# Mutations in a nanobody designed against a Rothia ATP-binding protein

The target was an ATP-binding protein from Rothia, possibly a single domain of it.

Target sequence: MEIKIGIRHISREVTLETKESVETIRTKVADAITNGSLLEITDDKGATTLVPGEQIGYVELGSEEKRRVGFGVGA

Starting nanobody (the binder, numbered sequentially along its chain): QVQLQESGGGLVQAGGSLRLSCAASGSDFITLADGWYRQAPGKQRELLASIKSDGRMNYADSVKDRFTISRDNAKNTVYLQINSLKPEDTAVYYCNSLVEGPYGRLFNYWGQGTQVTVSS

Structure prediction before any mutation:
């Protein structure tokens, strides 16, 4: 699964490929933000990415576009 | 897009109390967690309290006996009750919300902040 992480005040997006599940990543992001700790994601090559929870702007899970159905998006 | 608006700050005497509110507005989102931070001039922003959608809460040791976080899900509003205020609690108080939007994107939104000033 490809994930993309936007970090506050940094224009460059972090992109990784991970074997961790959507559920695991969602839990890790919430924990990092709510505990004031580091988000730790291991990519498919065993490398580890660390992001301070307070610096996370957004996380895109399974970022690849599938056949999108048109939505009225408020955001 | 979600917008957060803090309110309830102001000037208060030492020993006093305030209730801070953070109202979330927008559409097509699910809140996963909310938090309260503060930042005094020249200091780093510090996490004070957080609450997850499952109800689990976390507090910084410096405030856990005086501050209480809570959430009203019907109003999409998170609160911070701040009691026994001291001059060192003077800061801008910010809320944040981690939300899930369409297509599985997670966003960490921040409010504009509300000033709390505690006089001795």

All structures and effects on binding were computed, and none was measured experimentally.

## Tyr103Leu

Binder Tyr103, in CDR3, only grazed target Leu61. With Tyr103Leu, the modelled complex seemed about as tightly bound as before, and the starting design remained the parent sequence. The leucine brushed target Arg68 instead, suggesting that neither side chain contributed much.

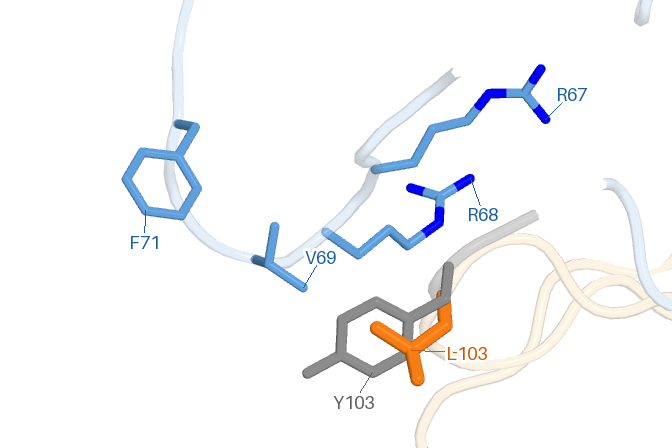
Tyr103Leu beside target Arg67, Arg68, Val69 and Phe71, with the old side chain in gray, the new one in orange and target residues in blue. Throughout, dashed lines are the polar contacts of just the one model drawn; the discussion ignores those that don't recur across predictions.

## Lys52Asn

Binder Lys52, in CDR2, formed a salt bridge with Asp31 and lay against Thr34 on a target helix. Compared with the parent sequence, Lys52Asn was computed to be strongly negative for binding and was discarded. No reliable complex emerged. Asparagine is shorter and neutral, so loss of the charge pair was a likely cause.

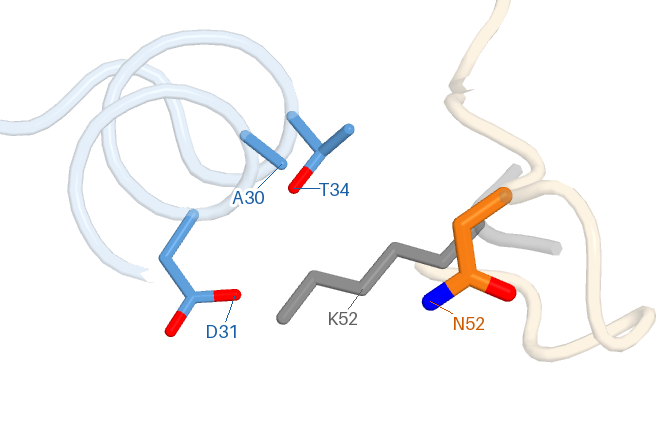
Lys52Asn with target Ala30, Asp31 and Thr34.

## Leu106Val

Binder Leu106, in CDR3, contacted target Arg26, Val29, Val59 and Leu61, and shared a backbone hydrogen bond with Val59. Predicted affinity following Leu106Val decreased sharply, and leucine was retained. The variant could not be placed with confidence. Valine, shorter and branched next to the backbone, probably could not fill this largely nonpolar site between the target's helix and strand.

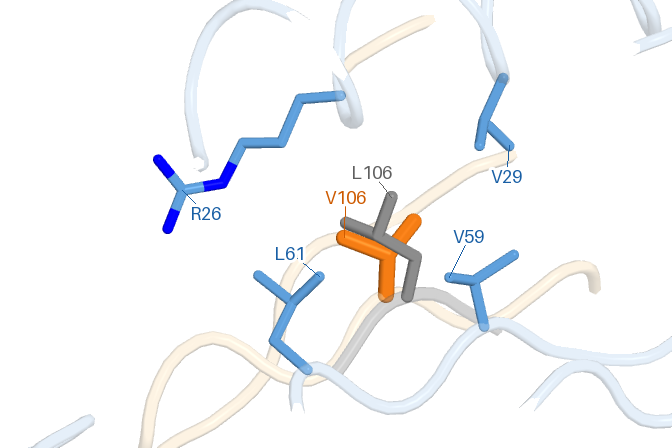
Leu106Val with target Arg26, Val29, Val59 and Leu61.

## Lys52Leu + Tyr103His

Binder Lys52 paired with target Asp31 and contacted Thr34, while binder Tyr103 lightly touched target Leu61. With Lys52Leu + Tyr103His in place, the binder was predicted to fall far short of the parent sequence, and neither mutation was kept. Its position on the target was uncertain. Leucine cannot form the salt bridge, although the histidine may also have contributed.

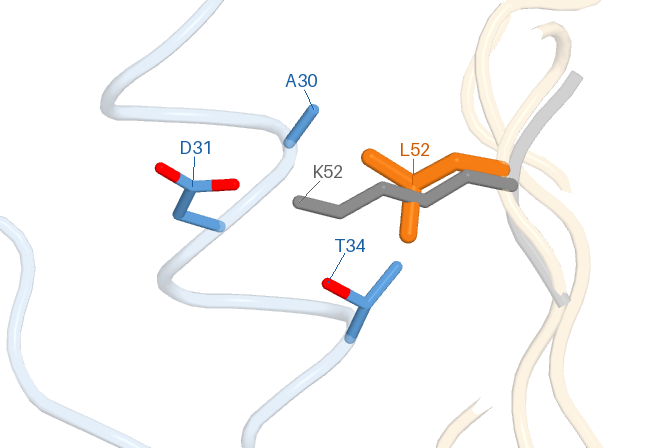
Lys52Leu with target Ala30, Asp31 and Thr34.

## Lys52Ala + Tyr103His

This variant also replaced binder Lys52, the partner of target Asp31 and Thr34, and binder Tyr103, at the edge of target Leu61. Predicted affinity turned out lower, and the parent sequence stood. Ala52 scarcely reached Thr34 and His103 grazed Leu61, but binder Arg56 took up a salt bridge with Asp31. The loss was smaller than with Lys52Leu + Tyr103His, perhaps because alanine left room for this partial substitute.

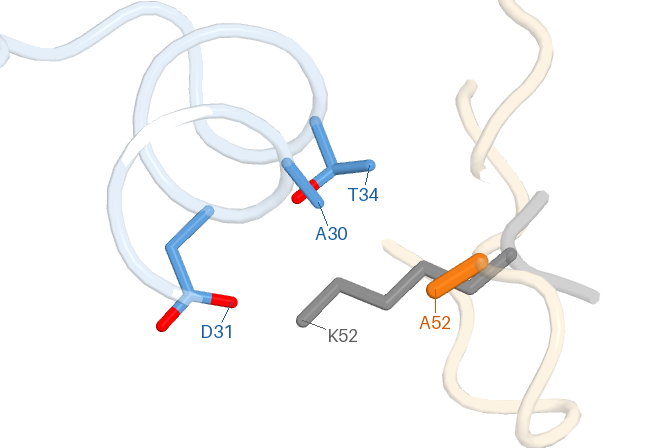
Lys52Ala with target Ala30, Asp31 and Thr34.

## Lys52Asp + Leu106Arg

Binder Lys52 supplied the positive charge facing target Asp31, and binder Leu106 sat among target Arg26, Val29, Val59 and Leu61. With Lys52Asp + Leu106Arg, the modelled complex seemed far more loosely bound, and both were dropped. No dependable binding geometry was found. Either could have been responsible, since aspartate would repel Asp31 and arginine would bring charge into a nonpolar site beside Arg26.

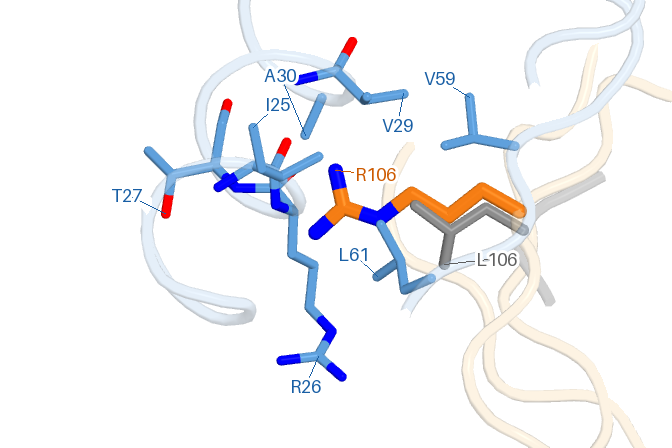
Leu106Arg, overlaid on the parent sequence's pose, with target Arg26, Val29, Ala30, Val59 and Leu61.

## Leu106Ile

Binder Leu106 spanned target Arg26 and Val29 on the helix and Val59 and Leu61 on the strand. Against the parent sequence, Leu106Ile was computed to be highly unfavorable for binding and was not adopted. Isoleucine kept the contacts with Arg26 and Leu61 and the backbone bond to Val59, but no longer packed against either valine. Binder Gly104 gained a backbone hydrogen bond with Leu61, which did not compensate. Because the two side chains are isomers, shape appeared to matter beyond size or hydrophobicity.

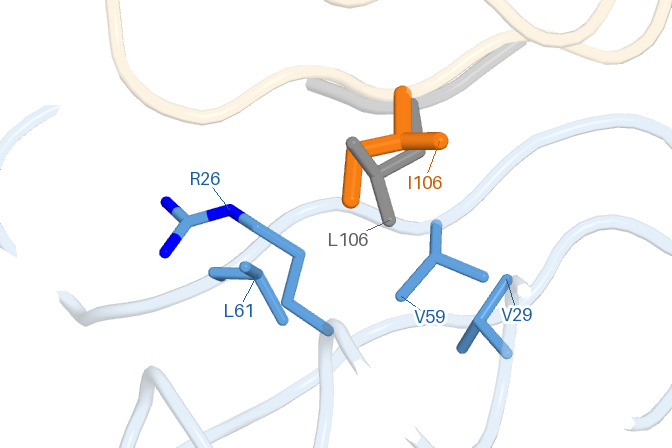
Leu106Ile with target Arg26, Val29, Val59 and Leu61.

## Ala33Leu + Asn96Thr

Binder Ala33, in CDR1, made slight contact with target Thr34, as did binder Asn96, in CDR3, with target Ile33. Relative to the parent sequence, predicted affinity decreased steeply, and the pair was set aside. The model gave no trustworthy arrangement. Leucine may have crowded the target helix, but its effect was not separated from that of the threonine.

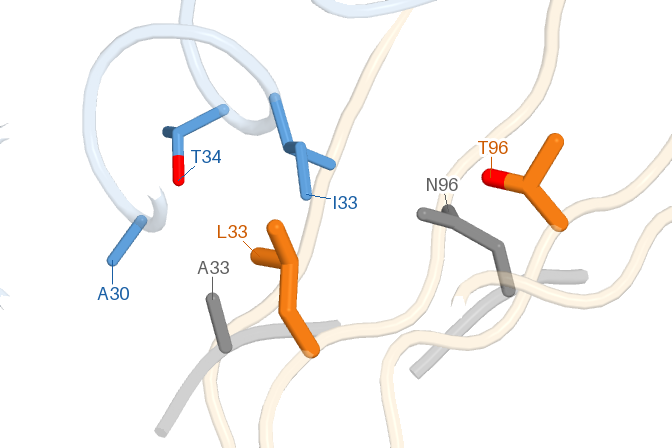
Ala33Leu + Asn96Thr with target Ala30, Ile33 and Thr34.

## Ser50Arg + Arg105Val

Binder Ser50, in CDR2, rested on target Thr34 and hydrogen-bonded to its backbone, while binder Arg105, in CDR3, lay against target Glu60. With both mutations in place, the binder was predicted to underperform the parent sequence by a wide margin, and they were abandoned. No well-defined complex resulted. Arginine may have been too bulky for the serine's site, and valine removed a positive charge near Glu60.

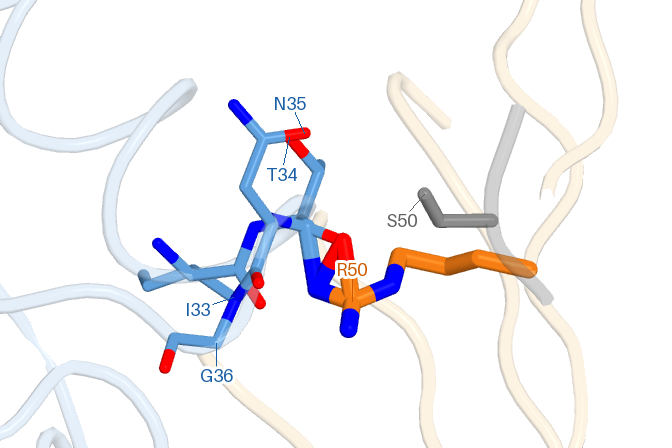
Ser50Arg with target Ile33, Thr34, Asn35 and Gly36.

## Ser27His + Lys52Ser

Binder Ser27, in CDR1, had no consistent contact with the target, whereas binder Lys52 engaged target Asp31 and Thr34. Predicted affinity turned out much lower, leaving the parent sequence unchanged. The binding mode was unresolved. Loss of the lysine was the likelier cause, given the earlier variants at that position.

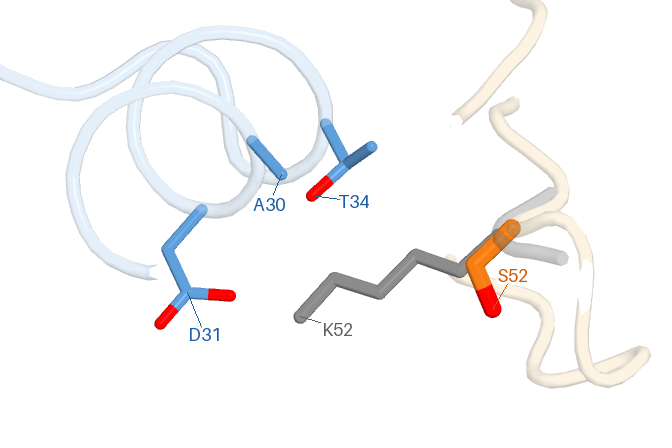
Lys52Ser with target Ala30, Asp31 and Thr34.

## Gly104His + Phe107Ile

In CDR3, binder Gly104 skimmed target Val59 and Leu61, and binder Phe107 lay against target Tyr58. With Gly104His + Phe107Ile, the modelled complex seemed more tightly bound, and this variant became the parent sequence. His104 packed against Leu61 and formed a backbone hydrogen bond with it. Ile107 only brushed target Gly57 and Tyr58, and binder Asn108 lost its packing with Gly57 and its hydrogen bond to the target Ile56 backbone. Closer pairing with the strand at Leu61 plausibly outweighed these losses, although neither mutation was tested alone.

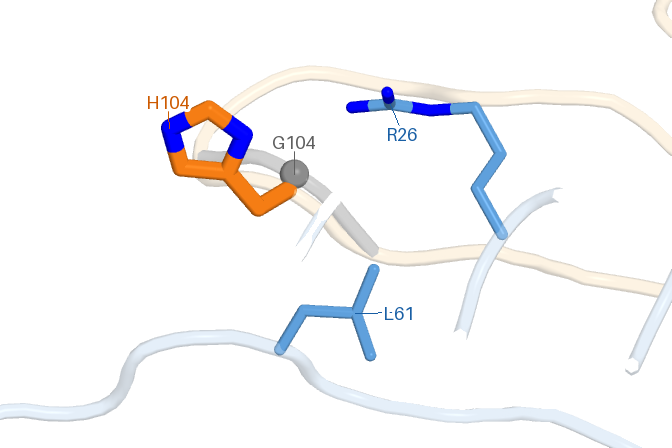
Gly104His with target Arg26 and Leu61.

## Lys52Asn in the His104 + Ile107 background

In the new parent sequence, binder Lys52 contacted target Asp31 and Thr34 and still formed the salt bridge. Lys52Asn was computed to be strongly negative for binding, and lysine stayed. Asn52 hardly touched Thr34, and binder Leu47 lost contact with target Asn35. Binder Asn108 recovered its interactions with target Ile56 and Gly57, but these apparently could not replace the charge pair.

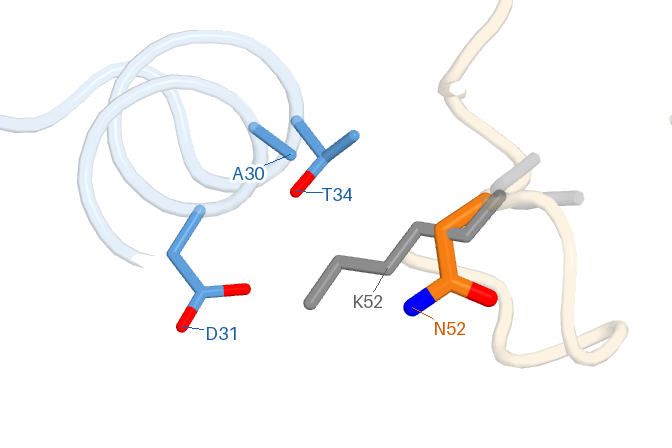
Lys52Asn with target Ala30, Asp31 and Thr34.

## Leu98Pro

Binder Leu98, in CDR3, covered a nonpolar patch formed by target Val29, Ala30 and Ile33. Predicted affinity following Leu98Pro decreased greatly relative to the parent sequence, which was retained. No credible pose was obtained. Proline would cover less of the patch and, with its rigid ring and missing backbone NH, may have distorted the base of the loop.

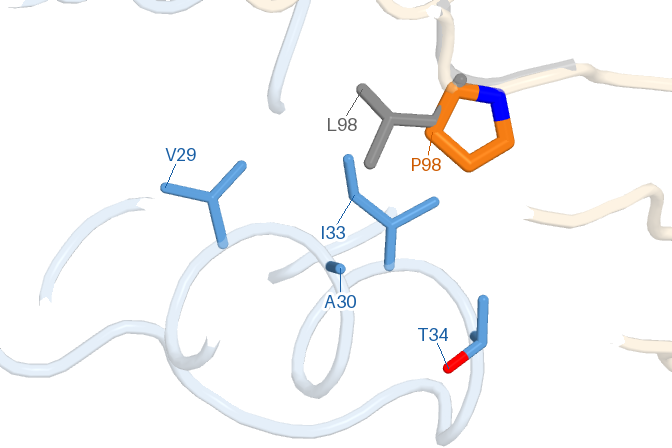
Leu98Pro with target Val29, Ala30, Ile33 and Thr34.

## Leu32Asn + Lys52Arg

Binder Leu32, in CDR1, leaned on target Arg26, and binder Lys52 engaged target Asp31 and Thr34. With these mutations in place, the binder was predicted to underperform the parent sequence, and neither was carried forward. Arg52 preserved the salt bridge and the Thr34 contact, but Asn32 had no steady partner. Binder Leu106 lost its packing against target Val59, while binder Asn108 regained its bond to the target Ile56 backbone. Reduced nonpolar contact may explain the decline, though the arginine could not be excluded.

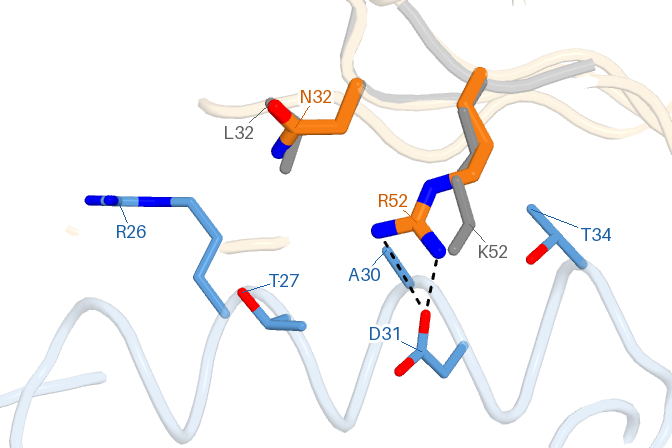
Leu32Asn + Lys52Arg with target Arg26, Thr27, Ala30, Asp31 and Thr34.

## Ala33Tyr + Arg105Tyr

Binder Ala33 grazed target Thr34, and binder Arg105 now both contacted target Glu60 and formed a salt bridge with it. Predicted affinity turned out far lower, and the parent sequence was kept. The variant found no convincing position on the target. A ring at binder position 33 may have clashed with the helix, and Tyr105 gave up the charge pair, but their effects could not be distinguished.

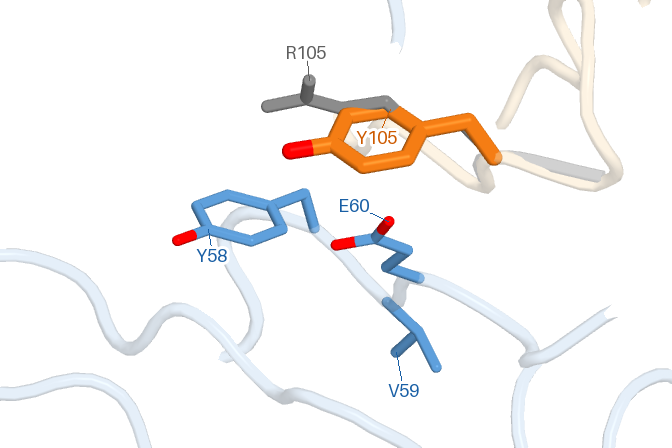
Arg105Tyr with target Tyr58, Val59 and Glu60.

## Lys52Asn + His104Asn

Binder Lys52 contacted target Asp31 and Thr34, and binder His104 held target Leu61 through packing and a backbone hydrogen bond. With Lys52Asn + His104Asn, the modelled complex seemed much more loosely bound, and both were discarded. Asn104 kept both interactions with Leu61, whereas Asn52 made only marginal contact with Thr34. Binder Arg56 paired with Asp31 and binder Asn108 bonded to the target Ile56 backbone, without rescuing the variant. Lys52Asn, already a large predicted loss alone, was probably sufficient to explain the result.

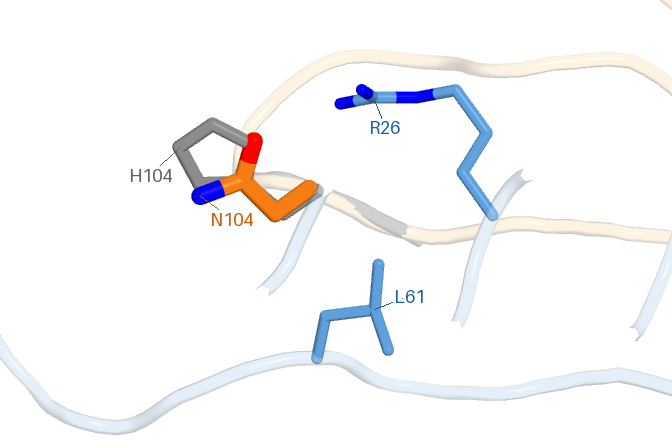
His104Asn with target Arg26 and Leu61.

## Ala33Val

Binder Ala33 faced the target helix and only just reached Thr34. Compared with the parent sequence, Ala33Val was computed to be positive for binding and was carried forward. Valine packed against target Ala30, Ile33 and Thr34, although binder Leu47 lost contact with target Asn35. Its added methyl groups apparently filled a small nonpolar gap, for which the earlier leucine and tyrosine may have been too large.

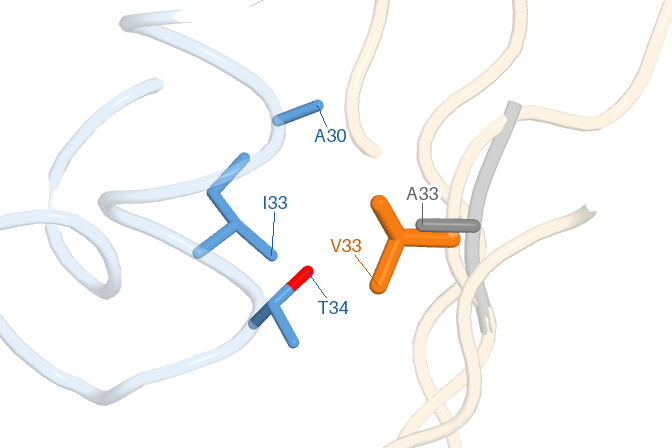
Ala33Val with target Ala30, Ile33 and Thr34.

## Asn58Val + Gly101Leu

Binder Asn58, in CDR2, hydrogen-bonded to the backbone of target Thr34, and binder Gly101, in CDR3, made no lasting target contact. Predicted affinity increased relative to the parent sequence, which this variant then replaced. Val58 exchanged the hydrogen bond for packing against Thr34, while Leu101 remained without a steady partner. Nonpolar contact may have suited the threonine better, but an indirect effect of Leu101 on the loop was also possible.

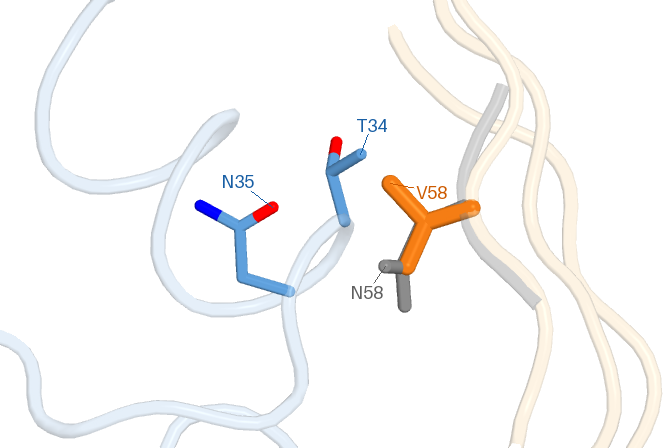
Asn58Val with target Thr34 and Asn35.

## Val33Arg

Binder Val33 nestled against target Ala30, Ile33 and Thr34. With Val33Arg in place, the binder was predicted to perform far below the parent sequence, and valine was retained. Arginine still contacted Ile33 and Thr34, but not Ala30. Binder Asn108 gained packing with target Gly57 and lost it with Ile33, and the binder's framework residues Tyr37 and Trp110 lost contact with target Glu54 and Arg8, respectively. The long, charged side chain probably did not fit the gap and shifted the binder.

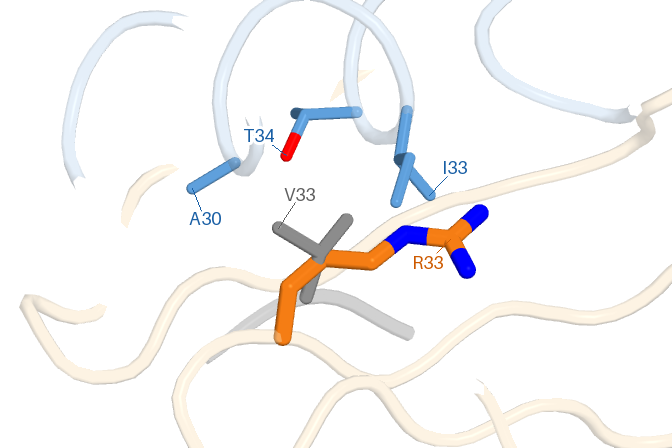
Val33Arg with target Ala30, Ile33 and Thr34.

## Final design and preferences of the target

The best design carried Ala33Val + Asn58Val + Gly101Leu + Gly104His + Phe107Ile. It was predicted to bind far better than the starting nanobody, with a confidently modelled interface.

Final sequence: QVQLQESGGGLVQAGGSLRLSCAASGSDFITLVDGWYRQAPGKQRELLASIKSDGRMVYADSVKDRFTISRDNAKNTVYLQINSLKPEDTAVYYCNSLVELPYHRLINYWGQGTQVTVSS

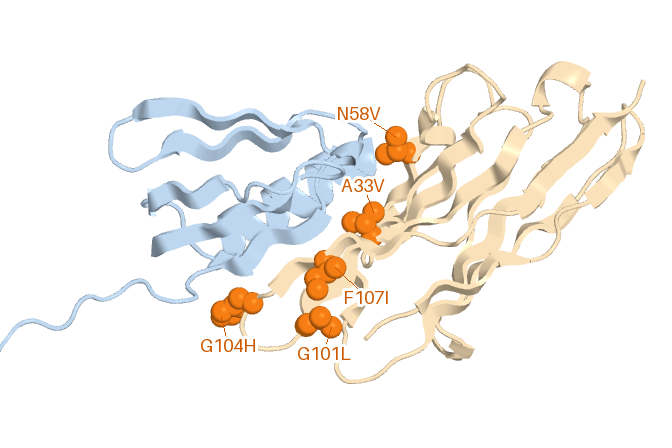
The final complex, with the target in pale blue, the binder in pale orange and the mutated side chains as orange spheres.

Along the target helix, the predictions favored well-fitted nonpolar side chains: binder Leu98 over target Val29, Ala30 and Ile33, and a compact valine at binder position 33 against Ala30, Ile33 and Thr34. They also favored binder Lys52 opposite target Asp31, as every variant replacing it fared worse. Target Thr34 was further held by binder Ser50 and Val58, and target Arg26 by binder Leu32 and a salt bridge from binder Glu100.

Along the target strand, the favored design paired the backbones of binder His104, Leu106 and Asn108 with target Leu61, Val59 and Gly57, respectively. Leucine was specifically preferred at binder position 106, between helix and strand, whereas position 103 tolerated an exchange of tyrosine for leucine. Support for His104, Ile107, Val58 and Leu101 in the binder came only from paired mutations.

The predictions argued against removing the binder's positive charge at 52, or placing valine or isoleucine at 106, proline at 98 or arginine at 33. Less conclusively, because other mutations accompanied them, they disfavored other bulky residues at 33, arginine at 50 or 106, and loss of Leu32 or Arg105.